Interviewer: A beta strand with an open edge has backbone groups in need of hydrogen bonds, and here those groups lie among greasy side chains. How does a binder satisfy both? The target is outer membrane protein W from Gammaproteobacteria, and the binder is a 64-residue minibinder.

Target sequence: MLKNNTQLGLTFGYMVTDNIGVELLAATPFRHKVTLAGQDIATVHQLPPTLMAQYYFGDKQDKLRPYLGVGVNYTTFFDEKFNDYGKSAGLSNLDLKDSWGVAAQAGMDYNLDEHWMLNMSVWWMNIETKTRFDVAGGPSQSIDTRLDPFVFMFGAGYRF

Starting binder: QEYRFPAAAYFQGTPKMVLKFIDRFFAKLIKKADENGNGKITFEEAMEIFAEVEEEVEAEEAAQ

In silico complex, binder last:
Amino acid sequence: MLKNNTQLGLTFGYMVTDNIGVELLAATPFRHKVTLAGQDIATVHQLPPTLMAQYYFGDKQDKLRPYLGVGVNYTTFFDEKFNDYGKSAGLSNLDLKDSWGVAAQAGMDYNLDEHWMLNMSVWWMNIETKTRFDVAGGPSQSIDTRLDPFVFMFGAGYRF
Amino acid sequence: QEYRFPAAAYFQGTPKMVLKFIDRFFAKLIKKADENGNGKITFEEAMEIFAEVEEEVEAEEAAQ
């Protein structure tokens, strides 16, 4: 579960036509706490680069331009660490596998002038990984983990 | 050709958490615009509200 996680999301977009665009999400790494039975046991960092194809409604001169998009998410994990509670429970060697999945978005641009805009969007990303770890006195474990996060973004952008 | 470079704050979570976030975010924006008396919000005020709502939603989910 995410905590205190107002983070900076950057995207790079290109309008292929007046109504069709492509967008690459390049967010700063997410820090996640991992829980078992309601107890925090580990932390993990996540980078979810996502490439989208988008359809923008209306005309490019419109003040408000809603859009929908679909695409592909690639997520890699790093700095997987059990906390002291997890270690005291005999857990070690935490590893999460990379994930490929589909993604969807809905958003809008509100054009302030010819260059500046406000942007908001909601994204869904299919992120499924395998969580691997060792348990003292037993075999290594591997569990399927489905994250499938929703993301709300709000901010400002520049176009040229 | 047109290039876009949005930079945004983001909140990640389950569908329930994100819908709750969106609902509160806009509710607080409307309230703040009313308190300002002119129906306007600065970008800084909006980002402060974003951070406030994030903390509230996360605290409520942790308490369940």

Designer: All structures and binding effects here are model predictions, and experiments might show otherwise. The binder lays its first strand between two target strands, pairing with Gln7 to Met15 on one side and Phe150 to Phe160 on the other. Its two helices cover target Phe150, Phe152 and Phe154. Each design is compared with the reference, the best so far, which begins as the starting binder.

Interviewer: Take the mutation F5P. Binder Phe5 rests against target Phe12 and Phe160 and pairs its backbone with Tyr158. Is affinity likely to rise or fall?

Designer: It is predicted to fall, and the complex has no reliable modelled arrangement. Proline gives up both the aromatic ring and the backbone NH, so it may harm packing and strand pairing together.

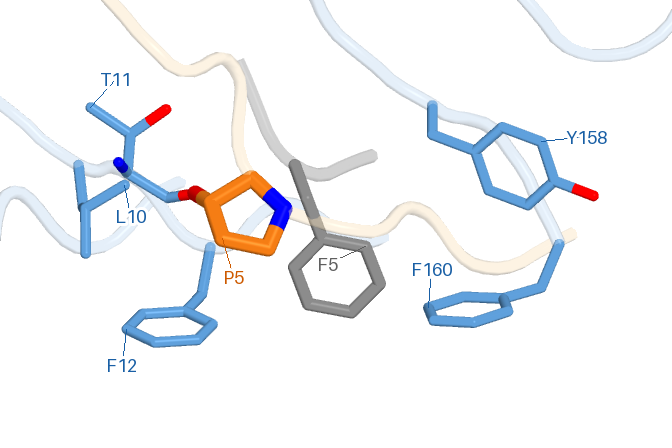
F5P near target Leu10, Phe12, Tyr158 and Phe160, with the old side chain gray, the new one orange and target residues blue. The close-ups each come from a single predicted structure, whose polar contacts are dashed; only those that persist from model to model count as bonds in the text.

Interviewer: Binder Glu2 pairs with the backbone of target Met15 and forms a salt bridge with Arg159. Hypothetically, would E2L make binding worse or better?

Designer: Worse, by prediction, with the binder's placement uncertain. Leucine cannot balance the arginine's charge, which probably helps fasten this end of the strand.

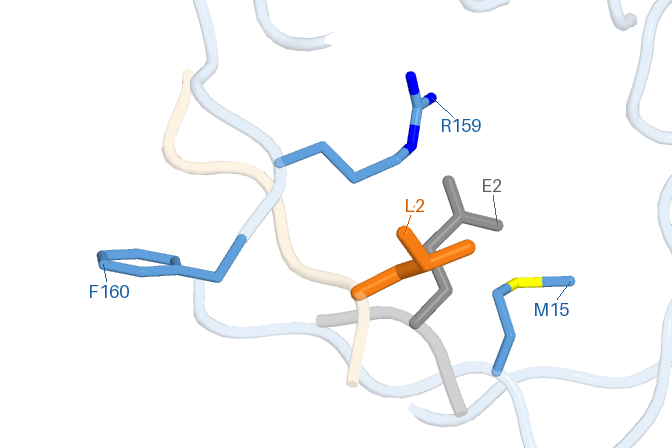
E2L beside target Met15, Arg159 and Phe160.

Interviewer: Binder Gln1 lies against target Tyr14. Would Q1I be a gain or a loss?

Designer: A predicted loss, again without a trustworthy placement. Isoleucine could plausibly sit against a tyrosine ring, so the original contact doesn't explain this.

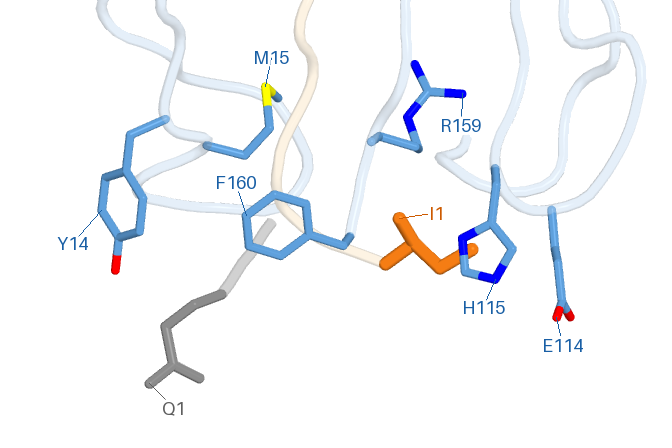
Q1I, laid onto the earlier design's pose, with target residues including Tyr14, Met15 and Phe160.

Interviewer: Now combine E2R, V18I and F21R. Glu2 has its salt bridge, while in the binder's first helix Val18 touches target Phe150 and Phe21 touches Phe152. How is affinity likely to respond?

Designer: A large drop is predicted, and no dependable complex emerges. Arg2 would bring like charge toward target Arg159, and Arg21 would put charge on an aromatic patch. Either could hurt, but the three mutations can't be separated.

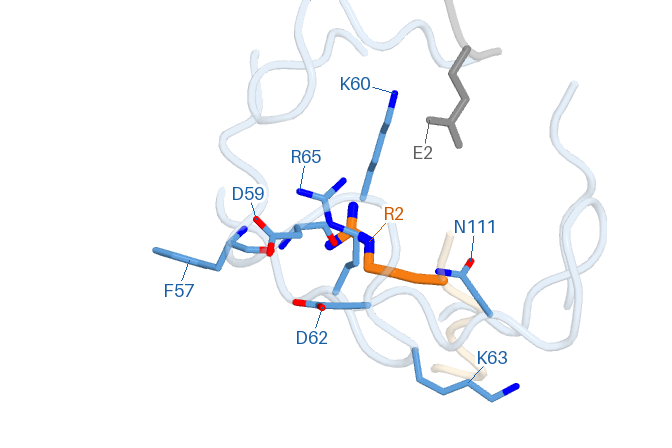
E2R, laid onto the earlier design's pose, with target residues including Phe57, Asp59, Lys60 and Asp62.

Interviewer: Phe43, in the binder's second helix, sits over target Gly155. Would F43T bind better or worse?

Designer: Far worse in the prediction, which leaves the docking unresolved. Glycine has no side chain, so a large ring can fill the space above it. Threonine is probably too small, and the binder's own core may suffer too.

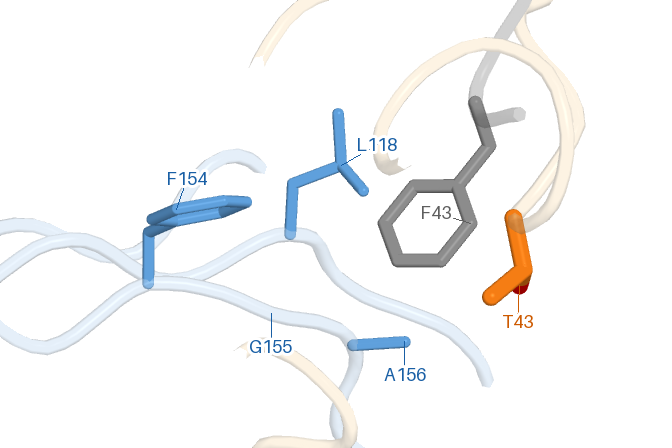
F43T near target Leu118, Phe154, Gly155 and Ala156.

Interviewer: Binder Phe50 meets target Thr6, Phe152 and Phe154. Is F50M a gain or a loss?

Designer: A computed loss, with no secure position for the binder. Methionine is hydrophobic too, which suggests that the flat, rigid ring matters among these phenylalanines.

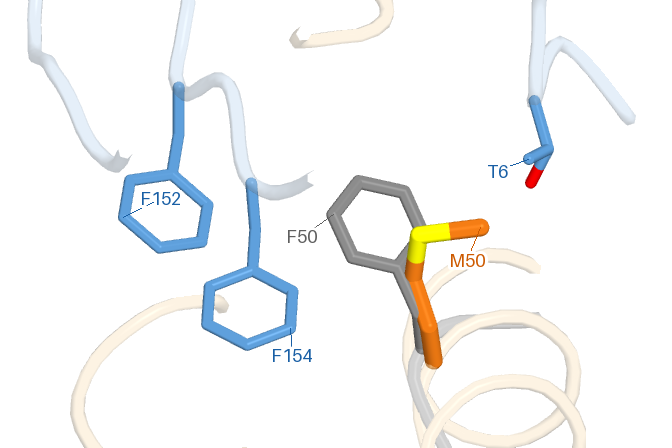
F50M, laid onto the earlier design's pose, near target Thr6, Phe152 and Phe154.

Interviewer: Binder Pro6 makes a backbone hydrogen bond with target Thr11 and touches Met117 and Asn119. Assess the likely affinity of P6H.

Designer: A large gain is predicted, and this becomes the reference. His6 keeps those contacts, reaches target Gly157, and hydrogen bonds to Thr11, Glu23 and Asp109. Binder Arg4 gives up its salt bridge with target Glu23. Histidine seems to satisfy a polar pocket that proline could only cover, and it also restores a backbone NH to the strand.

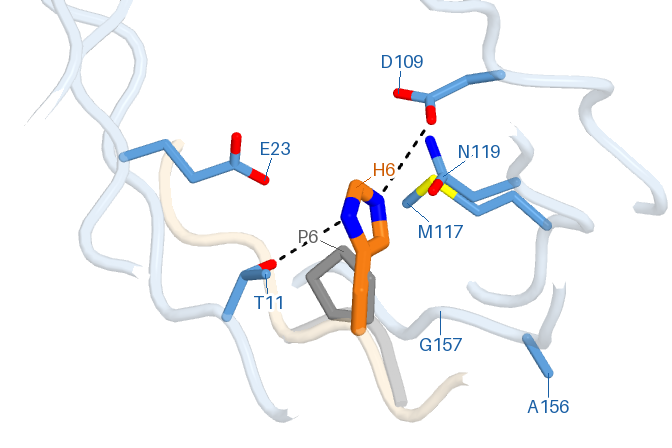
P6H among target residues including Thr11, Glu23, Asp109 and Asn119.

Interviewer: Consider Y3P, A7L and A8P together. Binder Tyr3 touches target Tyr14 and Phe160, Ala7 pairs with Ala156, and Ala8 pairs with Gly9 while touching Met153 and Phe154. Would binding be worse or better?

Designer: The prediction is worse. All three positions keep backbone pairing and Leu7 reaches target Leu10, but binder His6 loses its packing against target Thr11, Met117 and Gly157. The prolines may distort the strand, though no mutation is isolated.

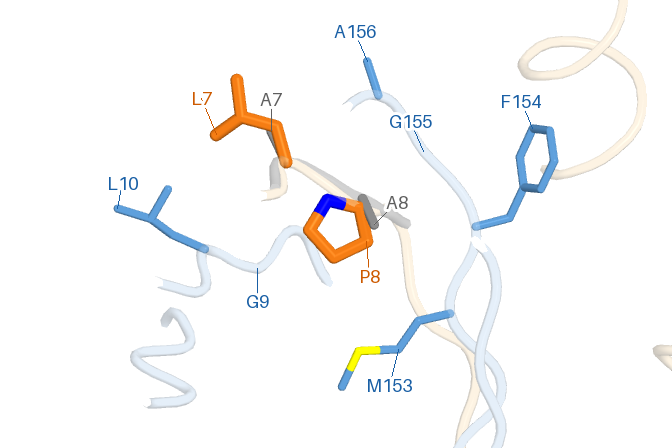
A8P and A7L near target Gly9, Leu10, Met153, Phe154 and Ala156.

Interviewer: Binder Phe11 touches target Asn5 and pairs with the backbone of Phe152. Would F11S count as a gain or a loss?

Designer: A large predicted loss, with the complex poorly defined. That modest side-chain contact hardly explains it. Serine favors strands less than phenylalanine does, and the ring may also support the binder's fold.

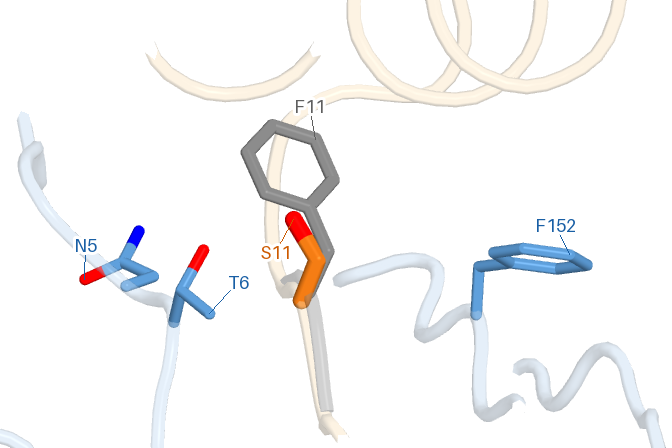
F11S near target Asn5, Thr6 and Phe152.

Interviewer: What about Y3F alone? Binder Tyr3 lies against target Tyr14 and Phe160 and pairs with the latter's backbone. Is affinity likely to move?

Designer: It is predicted to hold about level, so the reference stays. Phe3 keeps the same contacts, although binder His6 no longer nestles against target Thr11. The hydroxyl appears to add little in this setting.

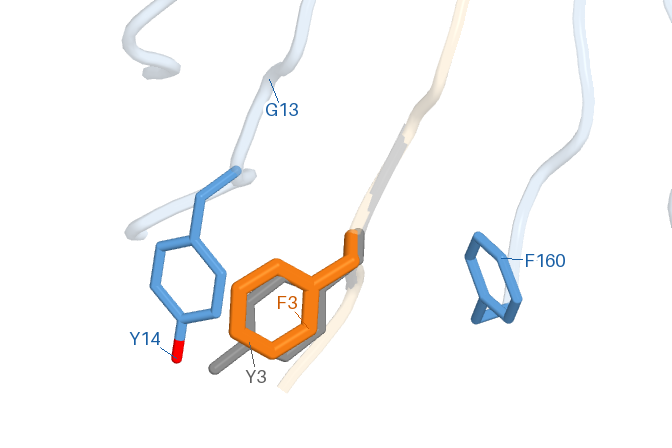
Y3F beside target Gly13, Tyr14 and Phe160.

Interviewer: Next come H6K, F25V and E58L. Binder His6 hydrogen bonds to target Thr11, Glu23 and Asp109, Phe25 covers Phe152 and Phe154, and Glu58 bonds to the backbone of Asn5. Better binding or worse?

Designer: Much worse, as computed. Lys6 forms salt bridges with target Glu23 and Asp109 but loses the side-chain bond to Thr11. Val25 makes no lasting target contact, and Leu58 only grazes Asn5. The new charge pairs apparently can't offset what is lost, though I can't blame any one mutation.

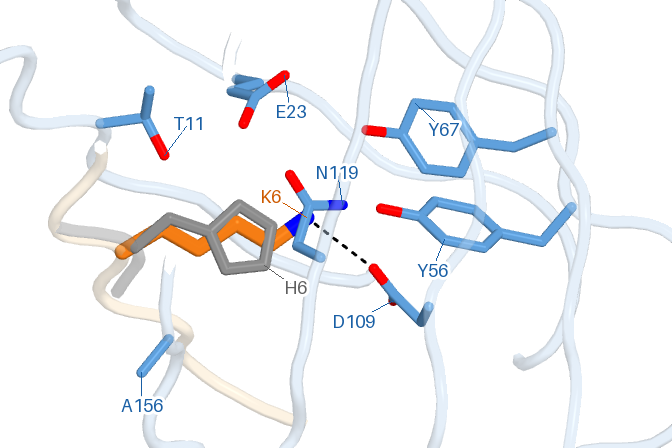
H6K among target residues including Thr11, Glu23, Asp109 and Asn119.

Interviewer: In the reference, binder Phe5 touches target Leu10 and Phe12 and pairs with Tyr158. Is F5K a gain or a loss?

Designer: A predicted loss. Lys5 keeps the backbone pairing and lies along target Phe12 and Phe160, but leaves Leu10. Since both lysine and proline fare worse, this greasy spot probably prefers a bulky hydrophobic side chain.

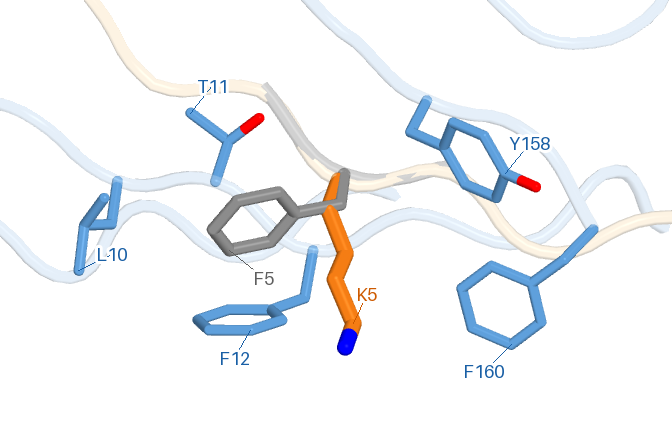
F5K near target Leu10, Phe12, Tyr158 and Phe160.

Interviewer: Take A7I, Q12V and A51H. Binder Ala7 pairs with target Ala156. Gln12 pairs with Asn5 and touches Phe30, Pro149 and Val151, while Ala51 has no persistent contact. Which way is affinity likely to go?

Designer: Up, by prediction, and all three mutations enter the reference. Ile7 adds contact with target Leu10, Val12 keeps Phe30 and Val151 but drops Asn5 and Pro149, and His51 reaches Lys3. Isoleucine and valine are beta-branched, which suits a strand and may steady this one. Still, the credit belongs to the set.

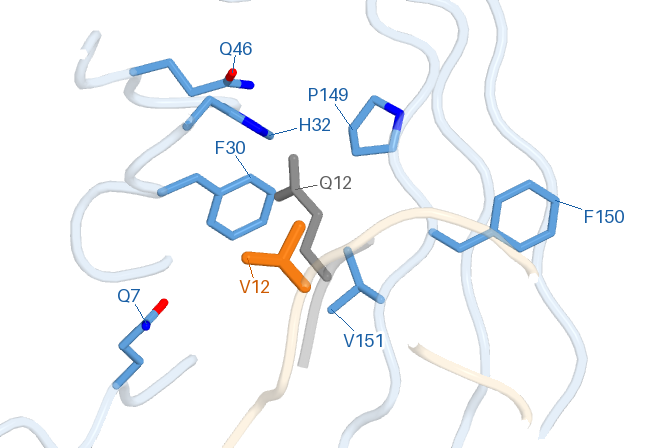
Q12V among target residues including Phe30, Pro149 and Val151.

Interviewer: Pro15, in the binder's first helix, leans on target Phe150. Hypothetically, would P15E worsen or improve binding?

Designer: It is predicted to improve it, and Glu15 is carried forward. It still touches target Phe150, and binder Arg4 gains contact with target Met117. No new salt bridge appears, so the contacts explain little. Glutamate often suits the start of a helix, which may help.

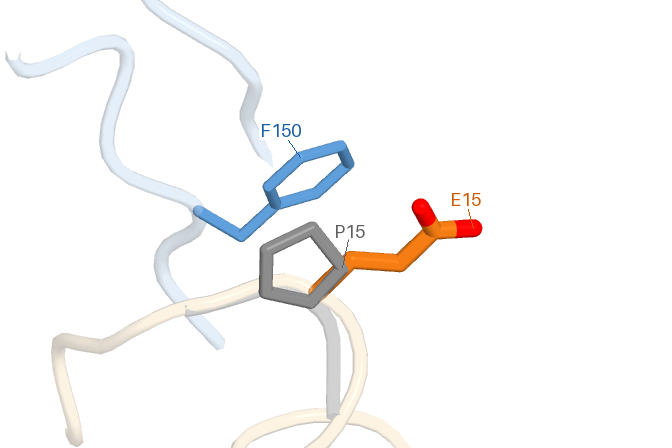
P15E beside target Phe150.

Interviewer: Return to Y3F on this reference, where binder Tyr3 still touches target Tyr14 and Phe160. Gain or loss?

Designer: This time a predicted loss. Phe3 retains its contacts, but binder Gln1 leaves target Tyr14, and binder Glu2 loses its salt bridge with Arg159. New contacts from binder Phe5 and His6 apparently don't compensate. Given the earlier neutral result, the hydroxyl's value seems indirect and dependent on the surrounding sequence.

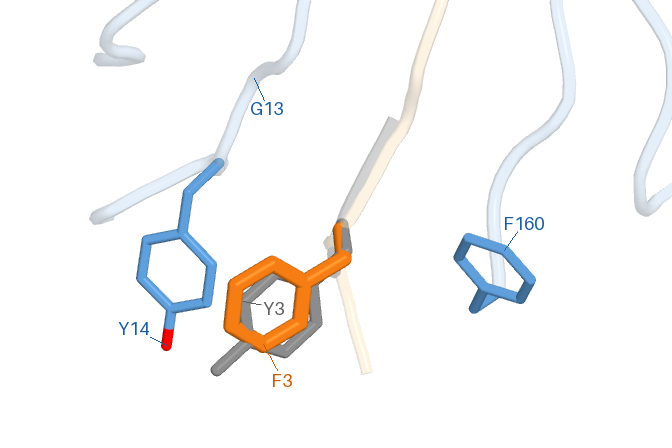
Y3F with target Gly13, Tyr14 and Phe160.

Interviewer: Suppose Y3F comes with N38D and H51E. Binder Tyr3 is as before, Asn38 sits in a loop without steady target contact, and His51 now just brushes target Asn5. Assess the likely affinity.

Designer: Lower than the reference's, as computed. Phe3 keeps its backbone pairing and target Tyr14 but no longer packs against Phe160. Asp38 makes no lasting contact, and Glu51 touches target Lys3 and Thr6. Y3F alone already fares worse here, so it may account for the loss.

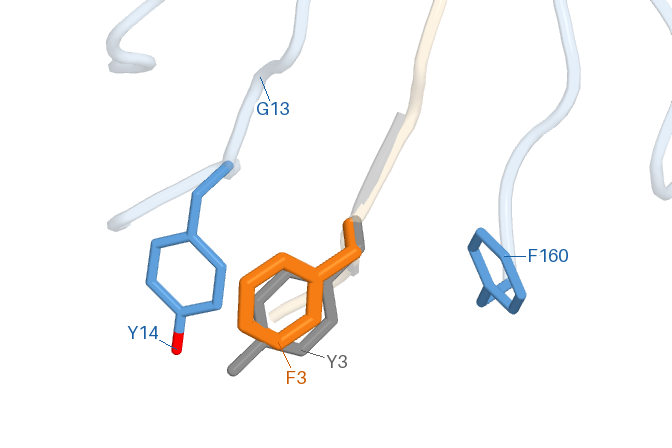
Y3F in the combined design, near target Gly13, Tyr14 and Phe160.

Interviewer: Which design comes out best overall?

Designer: The one carrying P6H, A7I, Q12V, P15E and A51H. It is predicted to bind far better than the start, with a confidently modelled interface.

Final binder: QEYRFHIAAYFVGTEKMVLKFIDRFFAKLIKKADENGNGKITFEEAMEIFHEVEEEVEAEEAAQ

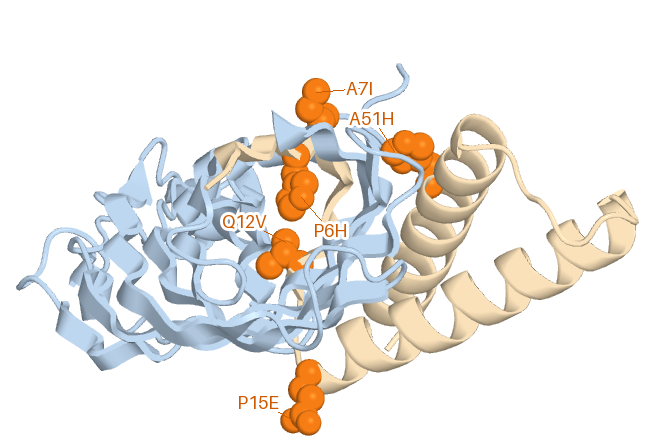
The whole final complex, with the target pale blue, the binder pale orange and side chains that differ from the start as orange spheres.

Interviewer: So what does this target want from a binder?

Designer: The predictions favor a strand paired with the target along both edges. They favor histidine at binder position 6, bonded to target Thr11 and Glu23, and an acid at position 2 facing Arg159. Binder Phe5 and Phe11 are best left aromatic, Gln1 and Tyr3 are safest kept, and Tyr10 holds a broad patch around target Ala27 and Phe30. Ile7, Val12 and His51 are favored as a group, and Glu15 individually.

In the helices, they favor large rings at binder positions 43 and 50 and, less certainly, 21 and 25, covering target Phe152, Phe154 and Gly155. They argue against shrinking those rings, adding proline to the strand, putting positive charge on the greasy patches, or assuming that a mutation neutral in one design stays neutral in another.